The target is 3-dehydroquinate dehydratase from a Hydrogenedentes bacterium.

Target sequence: MIHIGQIALDGSPRIAVPFRDGNDPASIARAVELGMHIAELRIDQFANRGADHVLDEIAKFKGIPVLATIRSAAEGGNWADNDEIRFDLYKRILPHVDAVDIELSSKAIVSDVVSAAHAHGKPVVLSFHDFAKTPPLDALNAIARDARDAGADIAKVAAMCHSQDDVRALTRFTLDNAEEGVVVVGMGPIGVATRVLFPALGSLFTFAAYGEGTAPGQLQLEQMAEIFAEIYPN

Starting nanobody, numbered sequentially along the chain: QVQLVESGGGLVQAGGSLRLSCAASGIEVRLWDIAWYRQDPGKQRALVARIDTDGSTKYDDSVKGRFTISRDNAKNTVHLQMNSLKPEDTAVYYCNAEVDGGEGQYWGQGTQVTVSS

Folding the sequences together gives this model.
Amino acid sequence: MIHIGQIALDGSPRIAVPFRDGNDPASIARAVELGMHIAELRIDQFANRGADHVLDEIAKFKGIPVLATIRSAAEGGNWADNDEIRFDLYKRILPHVDAVDIELSSKAIVSDVVSAAHAHGKPVVLSFHDFAKTPPLDALNAIARDARDAGADIAKVAAMCHSQDDVRALTRFTLDNAEEGVVVVGMGPIGVATRVLFPALGSLFTFAAYGEGTAPGQLQLEQMAEIFAEIYPN
Amino acid sequence: QVQLVESGGGLVQAGGSLRLSCAASGIEVRLWDIAWYRQDPGKQRALVARIDTDGSTKYDDSVKGRFTISRDNAKNTVHLQMNSLKPEDTAVYYCNAEVDGGEGQYWGQGTQVTVSS
Repeated sequence: MIHIGQIALDGSPRIAVPFRDGNDPASIARAVELGMHIAELRIDQFANRGADHVLDEIAKFKGIPVLATIRSAAEGGNWADNDEIRFDLYKRILPHVDAVDIELSSKAIVSDVVSAAHAHGKPVVLSFHDFAKTPPLDALNAIARDARDAGADIAKVAAMCHSQDDVRALTRFTLDNAEEGVVVVGMGPIGVATRVLFPALGSLFTFAAYGEGTAPGQLQLEQMAEIFAEIYPN
Repeated sequence: QVQLVESGGGLVQAGGSLRLSCAASGIEVRLWDIAWYRQDPGKQRALVARIDTDGSTKYDDSVKGRFTISRDNAKNTVHLQMNSLKPEDTAVYYCNAEVDGGEGQYWGQGTQVTVSS
């Protein structure tokens, strides 16, 4: 049973919400009231990424499960510095967060991040993003296998959906890998159903937006929580 | 590989016009929120104009009525038409693309706009 802090990833639908820095504690508390289970801190998107500032921001989430992500520029993040500095930041934050995310493609440091996280008893999300398309099922299954071989507790796959065939491929991928720890997201407006349905198929948590207007491919936290109240029994 | 390439910057006299272009490869601009940011020396990047996937636009107050953001899905480009330029519009302008509330974000390398008196 994988845990992120005090939250067991036990088949109950879990909602993660991404945050930048500069959060007001009252706003964080409101997100919990609205149904957030996991705060994803996108540290690569912080205006100030100095370790002391990052730790101060993490402290605002006391008592809330934290997934820390320092997303590489190669996979759509804002971290363009060298990986040695990125790994040093992972080491500084690991005692203070409940899980970390690193890209399977970050070959220079992925093994070191996995080892450091497991030395702290923290699970690792190894992530893959395709912002152009959904790879075919056999390629998706190979990615999940490679993530598991690299030490992932959770393999995360996010892919841009252009048709319902892409949604169907991600559906089959989720079912094929449900017992081995996956998070699966169909990006874009065609993929929005994946964010609410895939917890039922074994995706361990899903993502919702908070505090922004709606855009295609996004659900606001409050909207997602309302849908979950209707479609998932207590 | 995702890439955003800005063009159209340069030197222009006050009152003149420029048209900035952001050409994208590796993504489809119709599925992304695209924005122009400016950076003044020693300052943080600031939003100038944004066009969302639904076509909604947002502008900084200082450029409303002078700048227009538009998207050409067929050419996979986004434009910033800059009219009635003032010396205070001088900055490096960056194209930014963002999807699904920041799940993915990419930046161009920037293009210099210089408005002389």

All structures and binding effects here are inferred by computation, not observed in experiments.

The first mutant carries R30F, D100E and Q105F. Binder R30 grazes target H162, and binder Q105 hydrogen-bonds to target G76 and N78. D100, in CDR3, forms a salt bridge with target R195 and a hydrogen bond to the G188 backbone. Due to these swaps, the predicted interaction is severely undermined, so the starting design remains the parent. F30 has no stable contact, F105 loses the N78 bond, and E100 loses the salt bridge, perhaps because its extra length misplaces the charge.

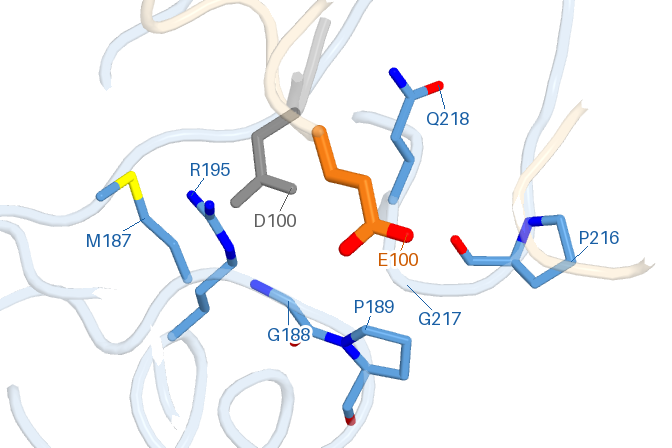
D100E near target G188 and R195, with the old side chain gray, the new one orange and target residues blue. Each close-up shows one of several predicted models, with close polar atoms joined by dashes; the text counts only contacts that most of the models share.

Next come D33T, T53D and Y106F. Binder D33 brushes target A215, T53 in CDR2 rests on P216, and Y106 in CDR3 lies against G76 and F131. The swaps leave the nanobody a stronger predicted binder, and this mutant becomes the parent. T33 skims P216, D53 still rests on it, and F106 keeps the ring contacts while giving up a hydrogen bond to G76. The hydroxyl seems dispensable, but the contacts do not explain the gain.

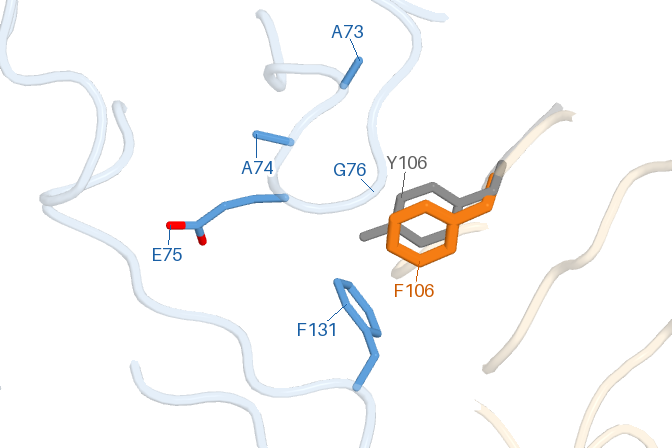
Y106F beside target G76 and F131.

L31N, E98D and F106V change binder residues that touch target M160, R20 (lightly) and the G76/F131 patch, respectively. As modeled, they appear to impair binding greatly, and the parent stays. The mutant cannot be placed reliably on the target; shrinking two hydrophobic contacts at once is a plausible cause.

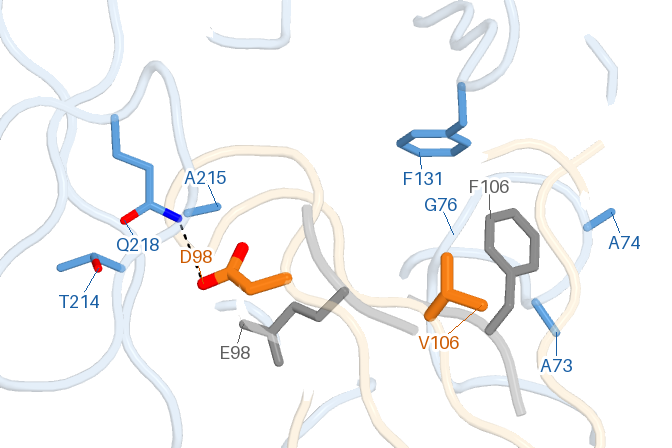
F106V and E98D, with target G76, F131 and Q218.

Consider W32F, Q105N and F106Y. Binder W32 lies against target F131 and M160, Q105 pairs with the G76 backbone, and F106 covers G76 and F131. Due to these swaps, the computed interaction is badly weakened, and none is kept. The smaller F32 only grazes its partners, while N105 keeps the backbone bond and Y106 regains its bond to G76. Indirect effects may matter: binder D100 loses its G188 bond, and binder E103 gains a salt bridge to target R42 but approaches the like-charged E40.

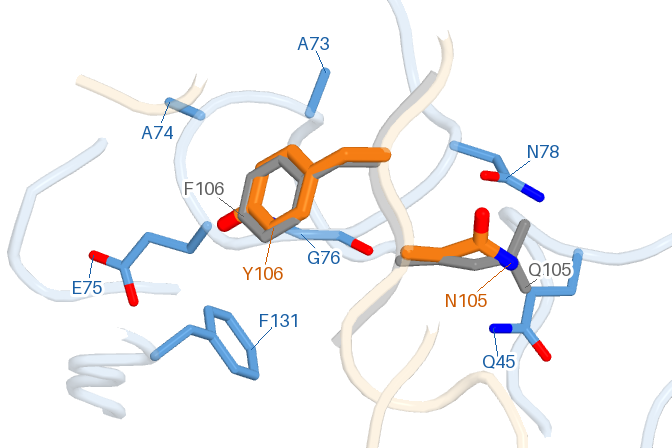
F106Y and Q105N near target G76, N78 and F131.

D53T, Q105S and F106Y alter the binder's contacts with target P216, the G76 backbone and the G76/F131 patch. They leave a weaker predicted binder and are dropped. T53 only brushes target P189 and P216, while S105 and Y106 both hydrogen-bond to G76. Looser packing at 53 may contribute, though no swap is tested alone.

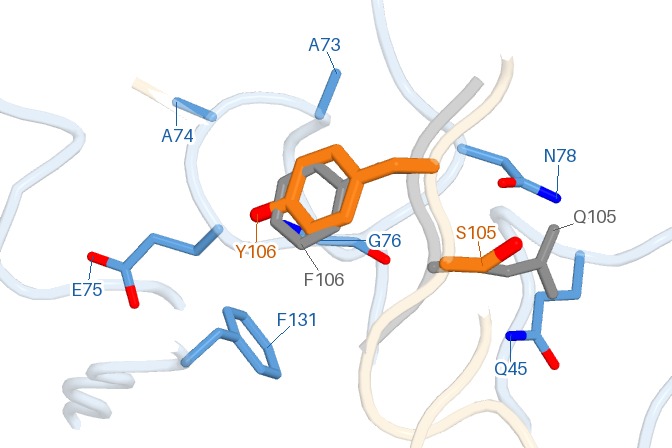
F106Y and Q105S near target G76, N78 and F131.

Now D100Y joins F106I. Besides bridging to target R195, binder D100 bonds to the G188 and P216 backbones; F106 sits against target F131. In the model, the pair appears to impair binding severely, and the parent stands. No dependable pose emerges. Tyrosine may be too bulky here, and isoleucine may be a poor substitute for a flat ring.

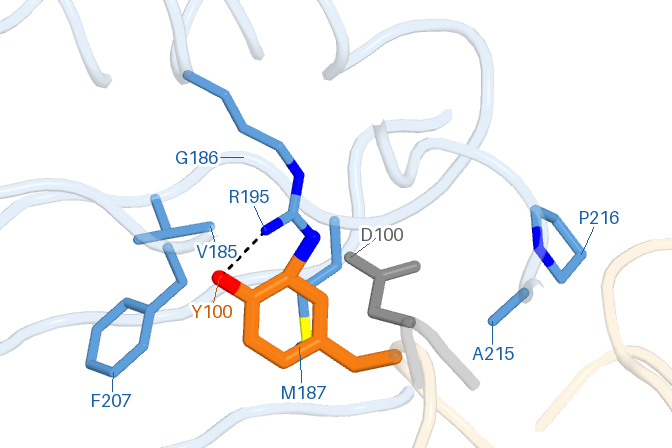
D100Y among target M187, R195 and P216.

Another mutant pairs L31W with D100L. Binder L31, in CDR1, touches target M160, and D100 holds the polar network around R195 and G188. Due to these swaps, the predicted interaction is reinforced, and both pass into the new parent. W31 spreads across target M160, H162, P189 and I190. L100 lies against G188 and P189, with a backbone bond to G188, while binder E103 takes over the R195 salt bridge. The likely benefit is more buried hydrophobic surface with the arginine still paired.

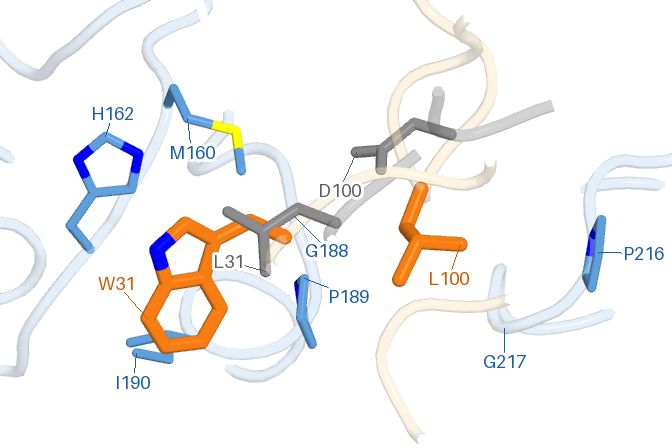
D100L and L31W with target M160, H162, G188, P189 and I190.

L100P and G101P replace CDR3 residues whose backbones bond to target G188 and Q218. They leave a far weaker binder in the prediction and are discarded. Both prolines touch Q218, but the pose shifts, the G188 bond goes, and binder W31 loses target M160 and I190. Proline lacks an amide hydrogen and restricts the backbone, which probably distorts this loop.

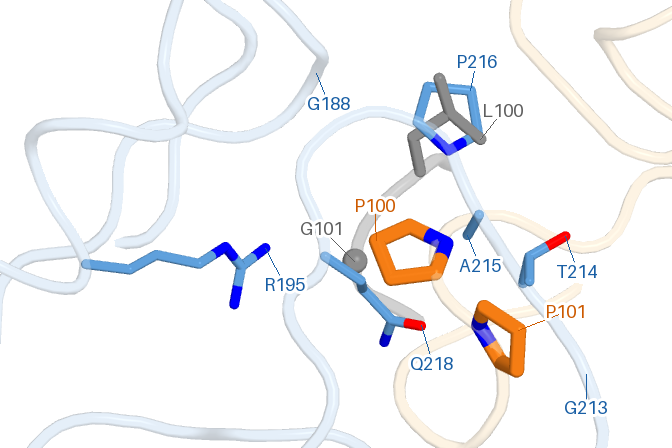
L100P and G101P near target G188, A215 and Q218.

Take G101H and E103S. Binder G101 bonds to target Q218, and E103 touches M187 while pairing with R195. When modeled, the swaps appear to impair binding sharply, so the parent is retained. With no trustworthy pose, we can only suspect crowding at 101 and the loss of the arginine's acidic partner.

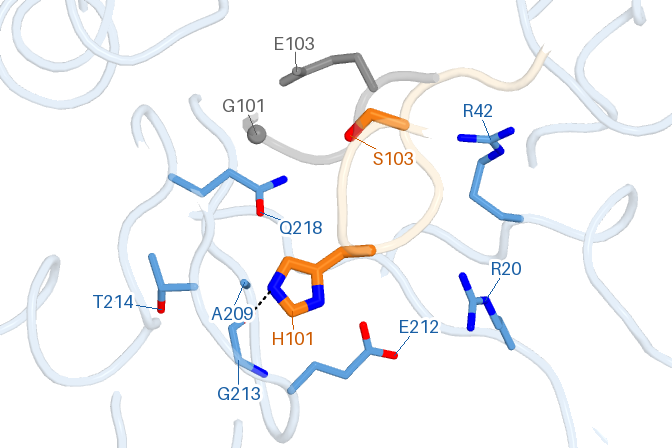
E103S and G101H, with target R20, R42 and Q218.

L100S and F106Y change the binder residues lying on target G188/P189 and G76/F131. Due to this pair, the expected interaction is greatly undermined, and neither swap is kept. Y106 preserves the ring packing, but S100 trades its old partners for hydrogen bonds to target R195 and Q218, and binder E103 slips off M187. The new polar contacts apparently do not repay the lost packing.

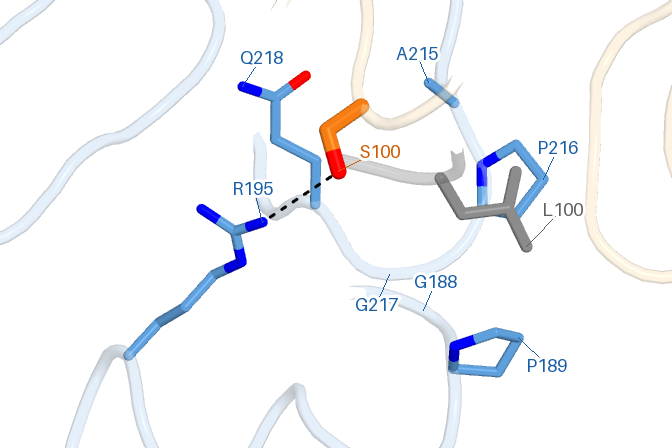
L100S near target G188, P189, R195 and Q218.

D53T comes next with G102N. Binder D53 rests on target P189 in this parent, and G102 skims R42 and Q218. The swaps leave a much weaker predicted binder, and the parent is unchanged. T53 moves to target P216, N102 only grazes E40 and R42, and binder L100 loses G188 and P189. Replacing glycine may force a different loop shape.

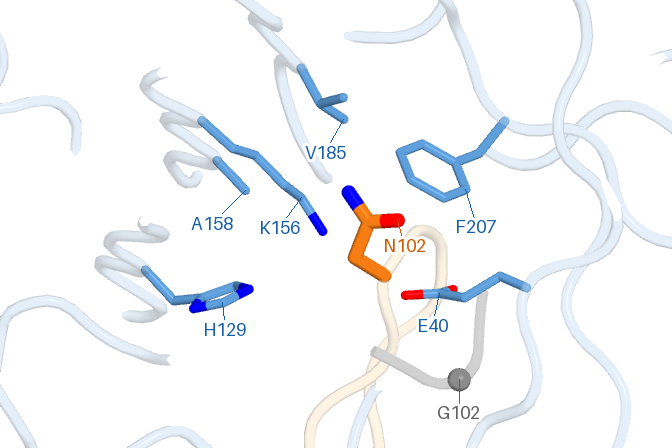
G102N near target E40, H129 and K156, with the old binder laid onto the new pose.

W32F and L100D alter the binder's contacts with target F131 and G188/P189. Modeled together, they appear to leave binding about the same, and the parent is kept. F32 touches target F131 and M160, and D100 recovers the R195 salt bridge and bonds to G188, P216 and Q218. This network seems able to stand in for leucine's packing. That hints that W31 drives the earlier gain, although no mutant isolates it.

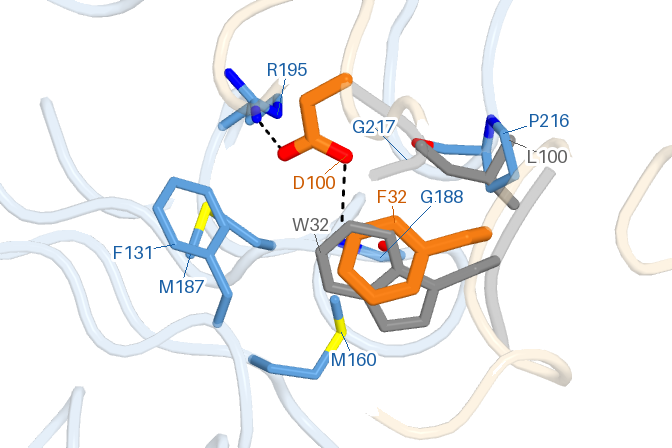
L100D and W32F with target F131, M160, G188 and R195.

Now take T33I, L100F and F106P. Binder T33 has no stable partner, L100 lies on target G188 and P189, and F106 covers G76 and F131. Due to these swaps, the computed interaction is severely undermined, and all are dropped. No reliable pose is found; excess bulk at 100 and the loss of the aromatic ring at 106 are both possible causes.

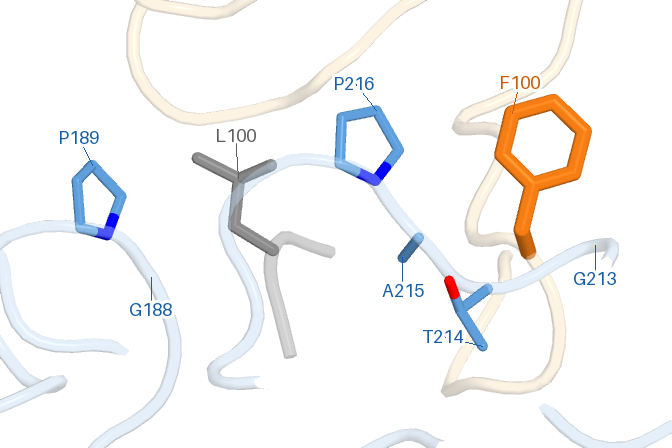
L100F near target G188 and P189, with the mutant laid onto the parent's pose.

D53L, G101D and F106V change binder contacts with target P189, Q218 and the G76/F131 patch. They leave a far weaker binder by prediction, so the parent holds. L53 moves to target P216, D101 touches A209 and Q218 without the backbone bond, and V106 loses F131. Binder W31 also loses H162 and I190, suggesting that the disturbance spreads into CDR1.

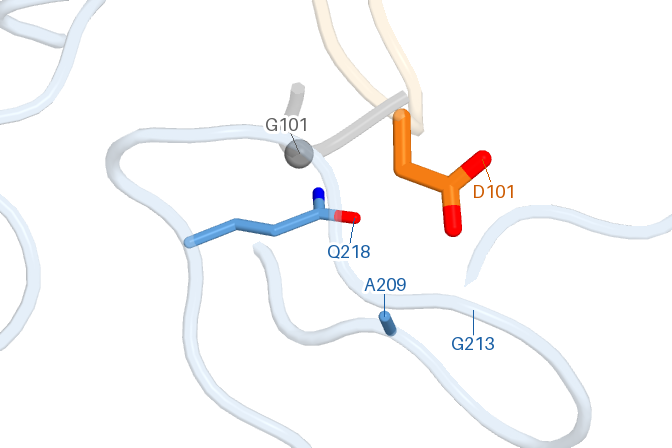
G101D near target A209, G213 and Q218, with the old binder laid onto the new pose.

D52R, D53R and G101N replace CDR2 aspartates resting on target P216 and P189, and the glycine bonded to Q218. As modeled, they appear to impair binding greatly and are not kept. The pose shifts: R52 has no stable contact, R53 meets P216, N101 bonds to the target G213 backbone, and binder W31 loses much of its packing. Bulk, charge reversal or the missing glycine could each be responsible.

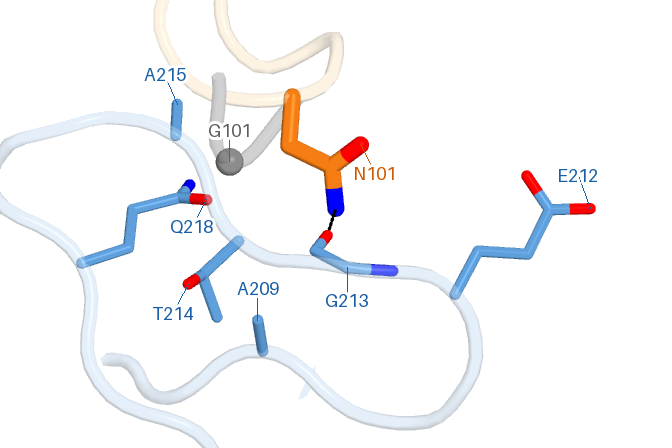
G101N near target G213 and Q218, with the old binder laid onto the new pose.

The best design overall, predicted to bind better than the start, carries L31W, D33T, T53D, D100L and Y106F: QVQLVESGGGLVQAGGSLRLSCAASGIEVRWWTIAWYRQDPGKQRALVARIDDDGSTKYDDSVKGRFTISRDNAKNTVHLQMNSLKPEDTAVYYCNAEVLGGEGQFWGQGTQVTVSS

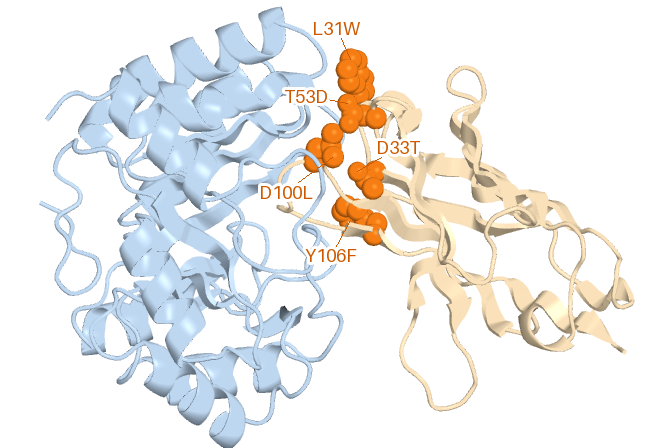
The final complex, with the target pale blue, the binder pale orange and side chains that differ from the start as orange spheres.

For this target, the predictions favor aromatic contacts flanking a closely fitted CDR3. They favor tryptophan at binder position 31, over target M160, H162, P189 and I190, and rings at 32 and 106 against target F131, with phenylalanine at 106 in the best designs. Those designs also keep aspartates at 52 and 53, beside target P216 and P189.

Within CDR3, binder V99 rests on target F131 and M187, and the backbones of 101 and 105 bond to target Q218 and G76. Position 100 can be leucine, with binder E103 pairing with target R195, or aspartate, which pairs with R195 itself. Glycine is favored at 101 and 102.

The predictions disfavor prolines in CDR3, aromatic residues, serine or glutamate at 100, nonaromatic residues at 106, arginines at 52 and 53, and leaving R195 without an acidic partner. Because every mutant combines swaps, each of these preferences is an inference from combinations.